# Fitting a minibinder to an Aquimarina DUF4375 protein

A patch of isoleucine and phenylalanine side chains offers a binder plenty of greasy surface but few polar handles. The problem is to cover that surface closely while accommodating the asparagine, lysine and backbone groups around it. Here the patch belongs to a DUF4375 domain-containing protein from Aquimarina, and the binder is a 63-residue minibinder. All structures and changes in binding described here come from computation, with no experimental confirmation.

Target sequence, possibly one domain of the protein: MRVFGSLLLMIMIMTHNLYAQDMEAIREGFKNASSSELKSDSFLELTERAYQETKTPLMQGYYGVALAVNASFANNIFSKIGDFNKGKKQIDKAISKAKDNIELRMIRLSVQANAPKIAGYYKNIDEDKSFLLSHIDKVEDKELKQFIKGFMENTDVF

Starting binder: MLTKEEKMKAELQEQAKILRRAQEDVKNGESTDPEFLQDVKEMEDQYHEEMNKYKYYLKKLKQ

A model of the two together, with the target as the first chain:
């Protein structure tokens, strides 16, 4: 049983490390996704896989923002709007499942603050801004807190 | 399984719905933003182009 217990611990350590790398890669991809079509495509592939494998609201939100960012590179205005709406639906579904997740509120704020007005996605800006401001100091995860503070420093709505 | 004609028609119908909603927003005064108005103009131009492609395709099928 001691050998079996050691194997379980090693497996748990390996999966935890893979999860931490996945979150770092996802957050880095989020910061850079809009800079080129190539980076946007890579972020979409990464987040789609992460959502399919985990089915978590947070990965659904990241998949949604990846769709929304990727939409800006579509060939025509109707494709841009259609692809953006797919992203919007994923973000809204994710938040409906985890309303108090500060990272999801940051995702929706990021998308709504940067969306063209024709997309019609702007109604939660004040709500999500207020949520971030009132909850950021209560975040215990140091990496998450720094990530969200970085977003807030670089987003015009603050 | 949809034919090419049916796919083109369905796509045009979806584009028409999107365009009509945007035009209604302009009509109701929901947006006077120049960027929004320019986007609506681009949508109108793109829709007319896609409709012309569909009409041409139907004409070619007759030949």
């Amino acid at each position: 049983m001691r050998v079996f217990g050691s194997l379980l611990l090693m497996i748990m350590i390996m999966t935890h490390n893979l999860y931490a790398q996945d979150m770092e890669a996802i957050r880095e991809g989020f910061k850079n996704a809009s800079s080129s079509e190539l980076k946007s495509d890579s972020f979409l592939e990464l987040t789609e896989r992460a959502y399919q494998e985990t089915k978590t609201p947070l990965m659904q939100g990241y998949y949604g923002v990846a769709l929304a960012v990727n939409a800006s590179f579509a060939n025509n205005i109707f494709s841009k709007i259609g692809d953006f709406n797919k992203g919007k639906k994923q973000i809204d579904k994710a938040i409906s499942k985890a309303k108090d997740n500060i990272e999801l509120r940051m995702i929706r704020l990021s998308v709504q603050a940067n969306a063209p007005k024709i997309a019609g996605y702007y109604k939660n800006i004040d709500e999500d801004k207020s949520f971030l401001l009132s909850h950021i100091d209560k975040v215990e995860d140091k990496e998450l807190k720094q990530f969200i503070k970085g977003f807030m420093e670089n987003t015009d709505v603050f | 399984m949809l034919t090419k004609e049916e796919k083109m028609k369905a796509e045009l119908q979806e584009q028409a719905k999107i365009l009509r909603r945007a035009q209604e927003d302009v009509k109701n005064g929901e947006s006077t933003d120049p960027e929004f108005l320019q986007d609506v103009k681009e949508m109108e131009d793109q829709y007319h182009e896609e409709m012309n492609k569909y009409k041409y395709y139907l004409k070619k099928l007759k030949q």

The site comprises the target's helical residues Ile77, Phe78, Ile81, Gly82, Lys117 and Ile118, plus Asn76 and Pro116 in loops. Residues numbered 76 or higher below are the target's, and lower numbers are the binder's. Positions 15 to 22 lie in the binder's first helix, and 35 to 50 in its second. Each mutant is built from and compared with the working design, the best so far.

## A22F + F36E

What does A22F + F36E do to the starting design? The pair is expected to reduce affinity. Ala22 only grazes Ile118, whereas Phe22 reaches both Ile81 and Ile118. Meanwhile, Glu36 keeps the old ring's contact with Lys117 but loses Ile118. Trading a nonpolar ring for a charge may outweigh the new packing, though either replacement could be responsible.

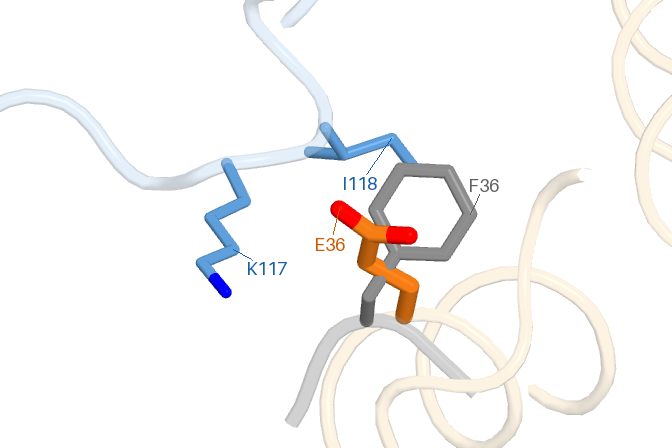
F36E beside target Lys117 and Ile118, with the old side chain gray, the new one orange and target residues blue. Only one of the repeated predictions is pictured each time, with dashes for its possible hydrogen bonds; the text goes by what most predictions agree on, which may be fewer bonds.

## D39E

Does a longer acid at position 39 matter? D39E is predicted to be neutral and is not kept. Asp39 lies against Ile77 and Ile118. Glu39 leaves Ile77, touches Pro116, Lys117 and Ile118, and hydrogen-bonds to the backbone of the last two, while Glu35 also meets Lys117. The cost of stripping water from a carboxylate may cancel these gains.

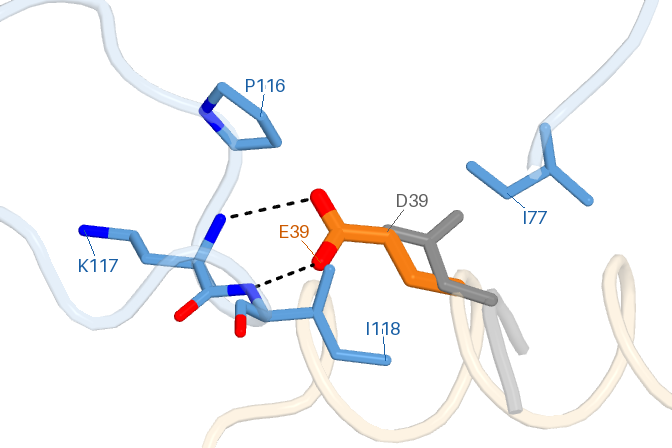
D39E with target Ile77, Pro116, Lys117 and Ile118.

## E50H

How does E50H fare? Predicted affinity rises, and this mutant becomes the working design. Glu50 has no lasting contact with the target, while His50 brushes Asn76 and Phe78. One helical turn away, Gln46 gains a hydrogen bond to the Ile77 backbone. A mostly uncharged ring may suit this edge better than an acid and help its neighbor settle.

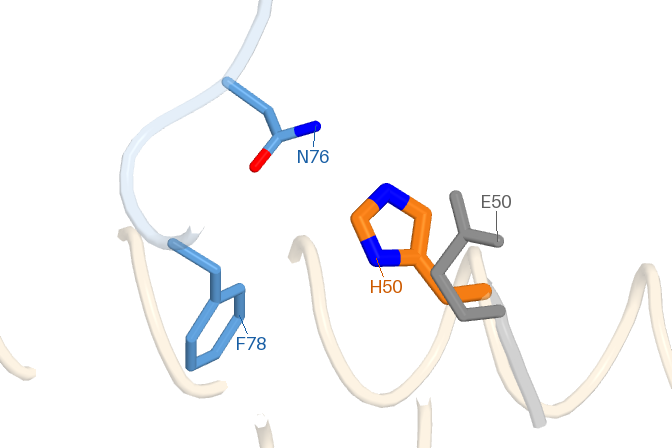
E50H near target Asn76 and Phe78.

## F36Y

What comes of adding a hydroxyl with F36Y? Predicted affinity is essentially unchanged, so Phe36 stays. Either ring rests on Lys117 and Ile118, suggesting that the shared aromatic surface does the work.

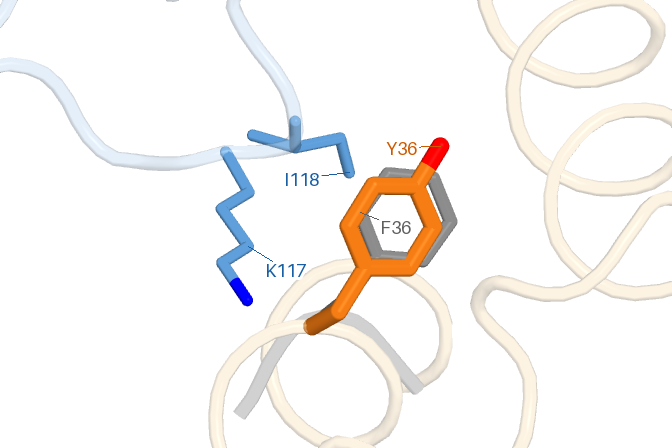
F36Y beside target Lys117 and Ile118.

## F36Y + D39S

And if F36Y is combined with D39S? The predicted effect is positive, and both join His50 in the working design. Tyr36 keeps the ring's contacts, while Ser39 touches Ile118 but no longer Ile77. Glu35 now lies against Lys117 and hydrogen-bonds to its backbone.

Since F36Y alone makes no appreciable difference, the gain points to serine, at least alongside tyrosine. A small, uncharged residue plausibly sits more easily beside isoleucine and leaves room for Glu35.

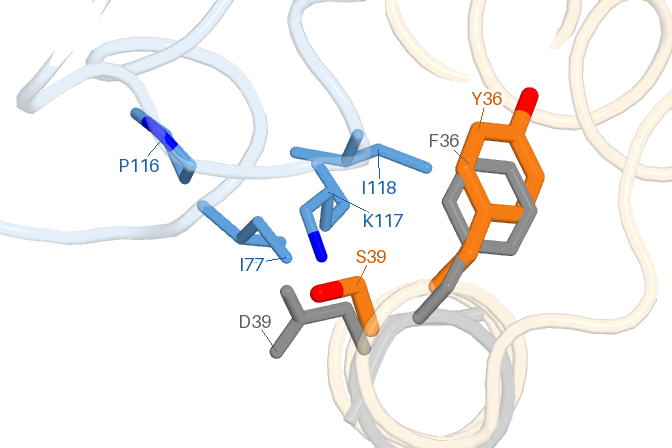
F36Y + D39S with target Ile77, Pro116, Lys117 and Ile118.

## A22M

What happens when A22M lengthens position 22? Predicted affinity falls sharply. Alanine skims Ile118, but with methionine no reliable binding arrangement emerges. Crowding is possible, although the earlier Phe22 mutant did find a fit, so size alone is an incomplete explanation.

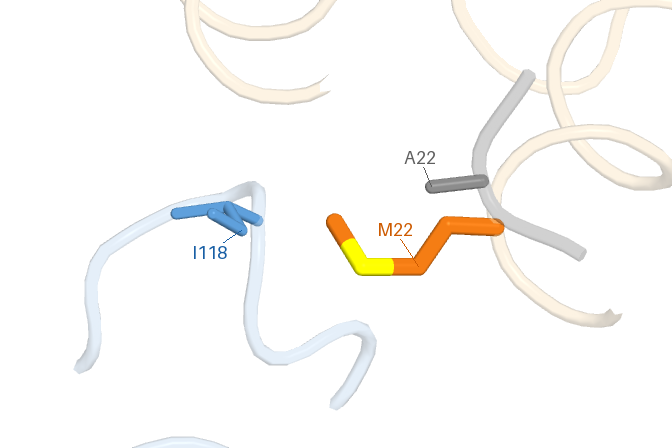
A22M near target Ile118.

## Q15Y

How does an aromatic ring fare in Q15Y? The replacement is predicted to be strongly deleterious. Gln15 rests against Phe78, and although tyrosine could in principle stack there, the complex cannot be modelled with confidence. A rigid ring may not fit where a flexible amide does.

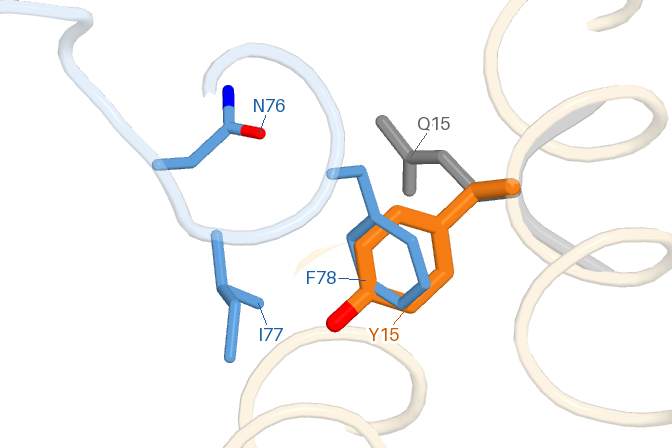
Q15Y, laid onto the earlier design's pose, with target Asn76, Ile77 and Phe78.

## Y36K

What does Y36K change? It is expected to reduce affinity greatly. Tyr36 covers Lys117 and Ile118, whereas the lysine mutant has no dependable placement on the target. Losing the flat ring and putting a positive charge beside Lys117 are both plausible causes.

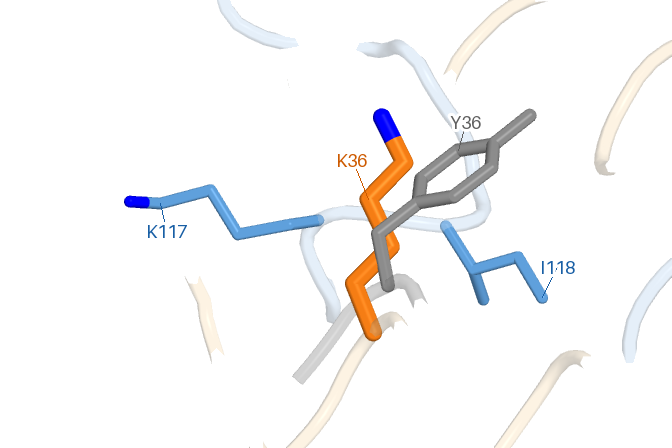
Y36K beside target Lys117 and Ile118.

## Q15L + S39L

What is the effect of two leucines, Q15L + S39L? The predicted effect is strongly negative. Gln15 and Ser39 touch Phe78 and Ile118 respectively, seemingly natural partners for leucine, yet the mutant yields no trustworthy complex. Neither replacement is tested alone, but extra hydrophobicity evidently does not guarantee a fit.

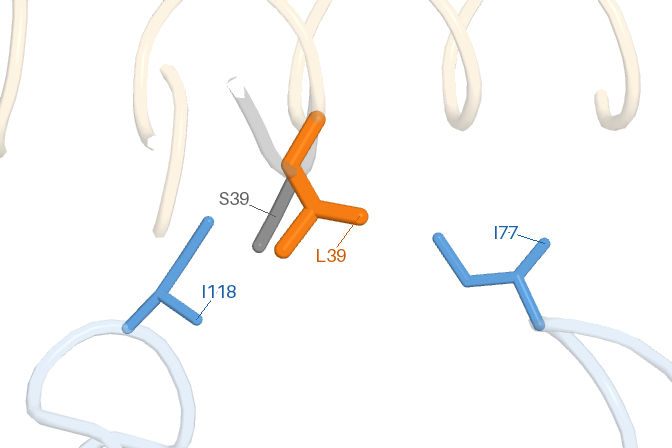
S39L with target Ile77 and Ile118.

## E42Y

Where does E42Y take the design? Predicted affinity falls steeply. Tyr42 touches Ile77, as glutamate does, but the binder shifts. Ser39 leaves Ile118, and Glu35 loses both its packing and its hydrogen bond with Lys117. Accommodating the ring may pull the helix away from those partners.

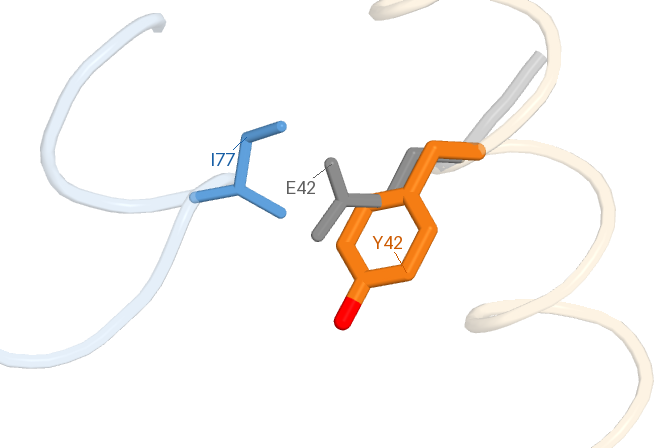
E42Y beside target Ile77, with the old binder laid onto the new pose.

## S39A + E42R

How do S39A and E42R perform together? They are predicted to be highly deleterious. Ala39 still touches Ile118, but Arg42 gives up glutamate's contact with Ile77. Glu35 and the loop residue Asp33 both disengage from Lys117. The charge reversal is a reasonable suspect, though the missing serine hydroxyl could also matter.

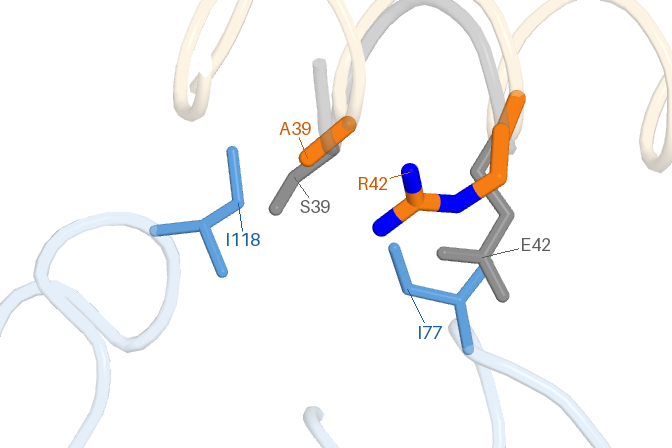
S39A + E42R with target Ile77 and Ile118.

## Y36H + Q46E

What follows from Y36H + Q46E? The pair is expected to reduce affinity substantially. His36 retains Lys117 and Ile118, Glu46 adds Phe78 to its contacts with Asn76 and Ile77, and Val40 reaches Ile118. However, position 46 loses its hydrogen bond to Ile77, Glu35 leaves Lys117, and His50 leaves Asn76.

Unlike glutamine's amide, a carboxylate cannot donate a hydrogen bond, which may contribute. The smaller ring at 36 could share the blame.

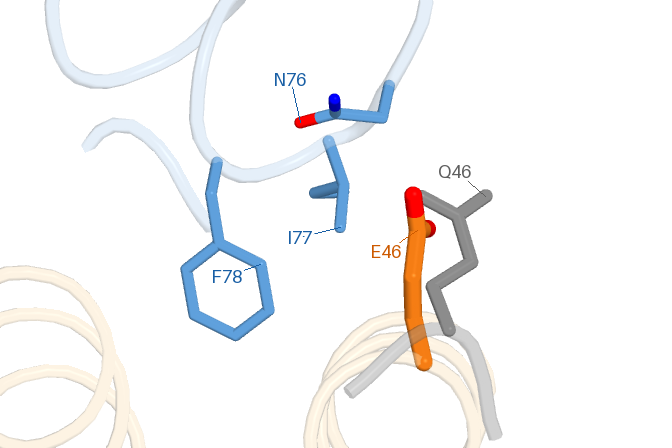
Q46E with target Asn76, Ile77 and Phe78.

## L19I

Does swapping isomers with L19I make a difference? Predicted affinity falls markedly. Both side chains touch Phe78, but Met43 loses Ile81 and Glu35 loses its hold on Lys117. Isoleucine branches closer to the backbone, which might disturb how the binder's helices sit together.

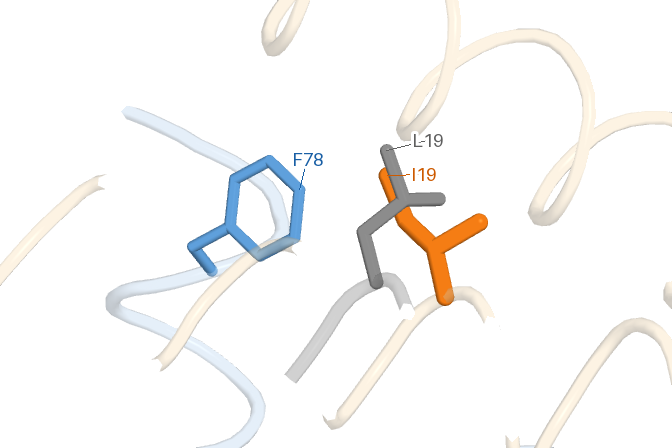
L19I beside target Phe78.

## I18M

What about I18M, one position earlier? It is expected to enhance affinity and enters the working design. Methionine touches Phe78 and Ile81, just as isoleucine does, while Leu19 drops its contact with Phe78. These contacts do not explain the gain, though a flexible, unbranched chain may follow the surface more closely.

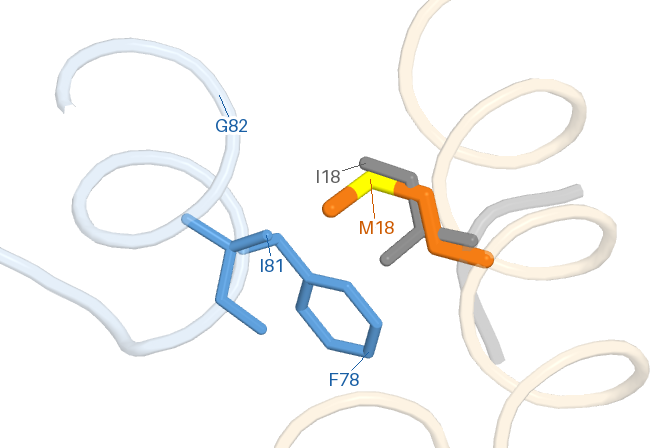
I18M with target Phe78, Ile81 and Gly82.

## M18H

How does M18H compare? The predicted effect is negative, so methionine stays. His18 keeps Phe78 but loses Ile81, and Leu19 returns to Phe78. A polar ring seems less able than either methionine or isoleucine to span the two hydrophobic residues.

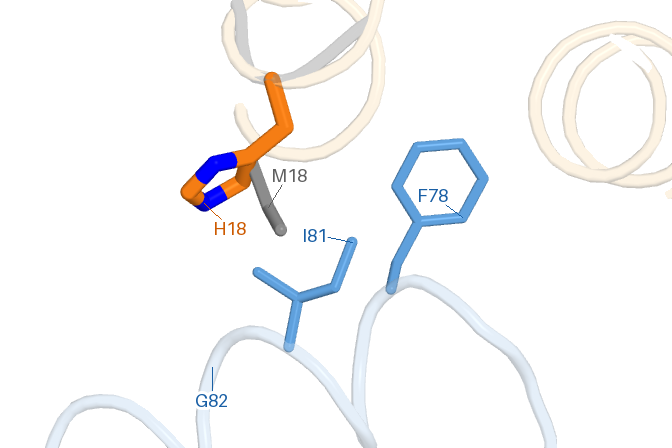
M18H with target Phe78, Ile81 and Gly82.

## Q15D

What does a short acid do in Q15D? It is predicted to be severely deleterious. The binder docks differently, with position 15 moving from Phe78 to Ile118. Having also fared poorly with tyrosine, this position may depend on glutamine's combination of reach, flexibility and neutrality.

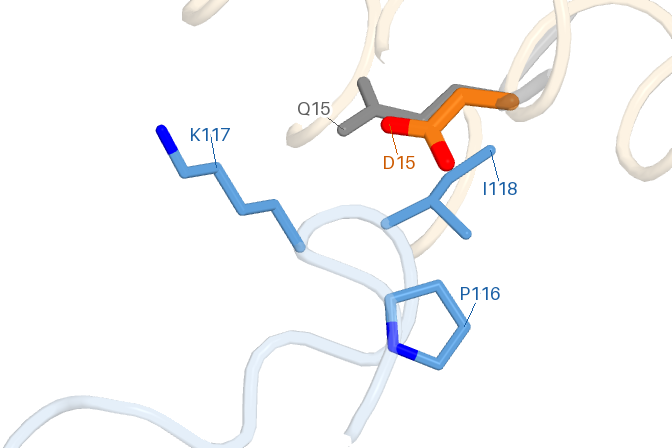
Q15D near target Pro116, Lys117 and Ile118, with the old binder laid onto the new pose.

## Q46T

What results from shortening position 46 with Q46T? A large drop in affinity is predicted. Gln46 lies against Asn76 and Ile77 and hydrogen-bonds to the latter's backbone, whereas Thr46 meets Ile118 in a different binding arrangement. Threonine is probably too short to preserve the original bond.

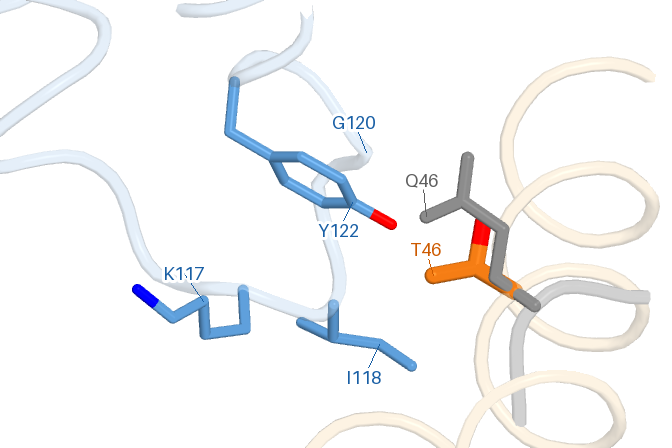
Q46T near target Lys117, Ile118, Gly120 and Tyr122, with the old binder laid onto the new pose.

## A22M + Y36K

How do A22M and Y36K behave in combination? Predicted affinity again falls sharply. In place of Ala22 grazing Ile118 and Tyr36 covering Lys117 and Ile118, there is no credible docked structure. Each replacement had this effect alone, and combining them in a design carrying Met18 brings no rescue.

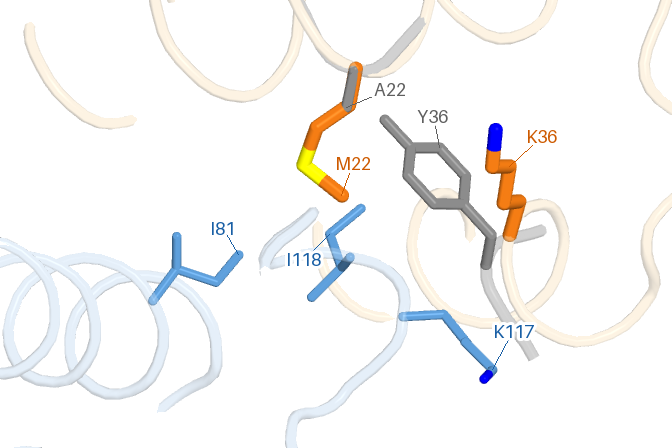
A22M + Y36K, laid onto the earlier design's pose, with target Ile81, Lys117 and Ile118.

## Q46N

What if Q46N keeps the amide on a shorter stem? It is expected to reduce affinity, though less drastically than threonine. The binder again reorients, and Asn46 trades Asn76 and Ile77 for packing and a backbone hydrogen bond with Ile118. The original arrangement appears to need glutamine's length as well as its amide.

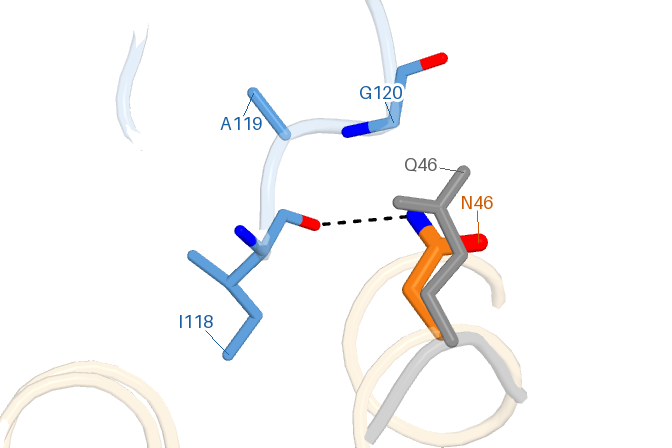
Q46N near target Ile118, Ala119 and Gly120, with the old binder laid onto the new pose.

## The resulting design

The best design carries I18M + F36Y + D39S + E50H. Its predicted affinity is far above that of the start, and its interface is modelled with confidence.

Final binder: MLTKEEKMKAELQEQAKMLRRAQEDVKNGESTDPEYLQSVKEMEDQYHEHMNKYKYYLKKLKQ

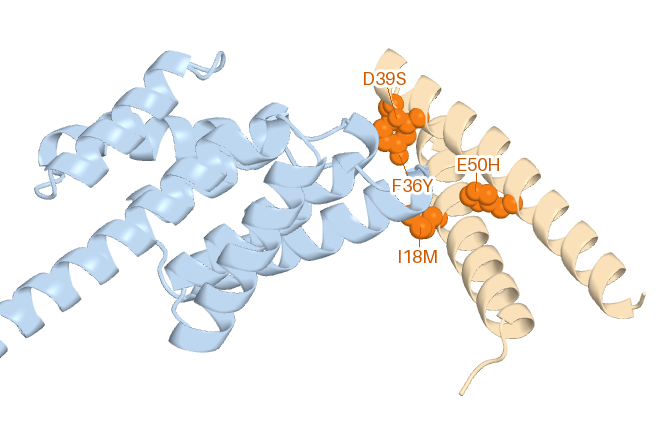
The final complex, with the target pale blue, the binder pale orange and side chains that differ from the start as orange spheres.

## What this target wants

The predictions favor a close-fitting nonpolar center. Met43 spans Ile77, Phe78, Ile81 and Ile118, and Tyr47 rests on Phe78, although neither was varied. Position 18 does best with flexible methionine against Phe78 and Ile81, flanked by Gln15 and Leu19.

Around Lys117 and Ile118, they favor phenylalanine or tyrosine at 36 and a small, uncharged serine at 39, with Asp33 touching Lys117 and Glu35 bonding to its backbone. On the other side, they favor Glu42 against Ile77, Gln46 reaching the Ile77 backbone, and His50 beside Asn76.

The changes to avoid, by the same predictions, are enlarging Ala22, putting a charge at 36, shortening Gln46, moving the branch of Leu19, and placing tyrosine at 15 or 42, aspartate at 15 or histidine at 18. An added contact is no assurance of better predicted binding, especially when the backbone hydrogen bonds at the edges of the patch are lost.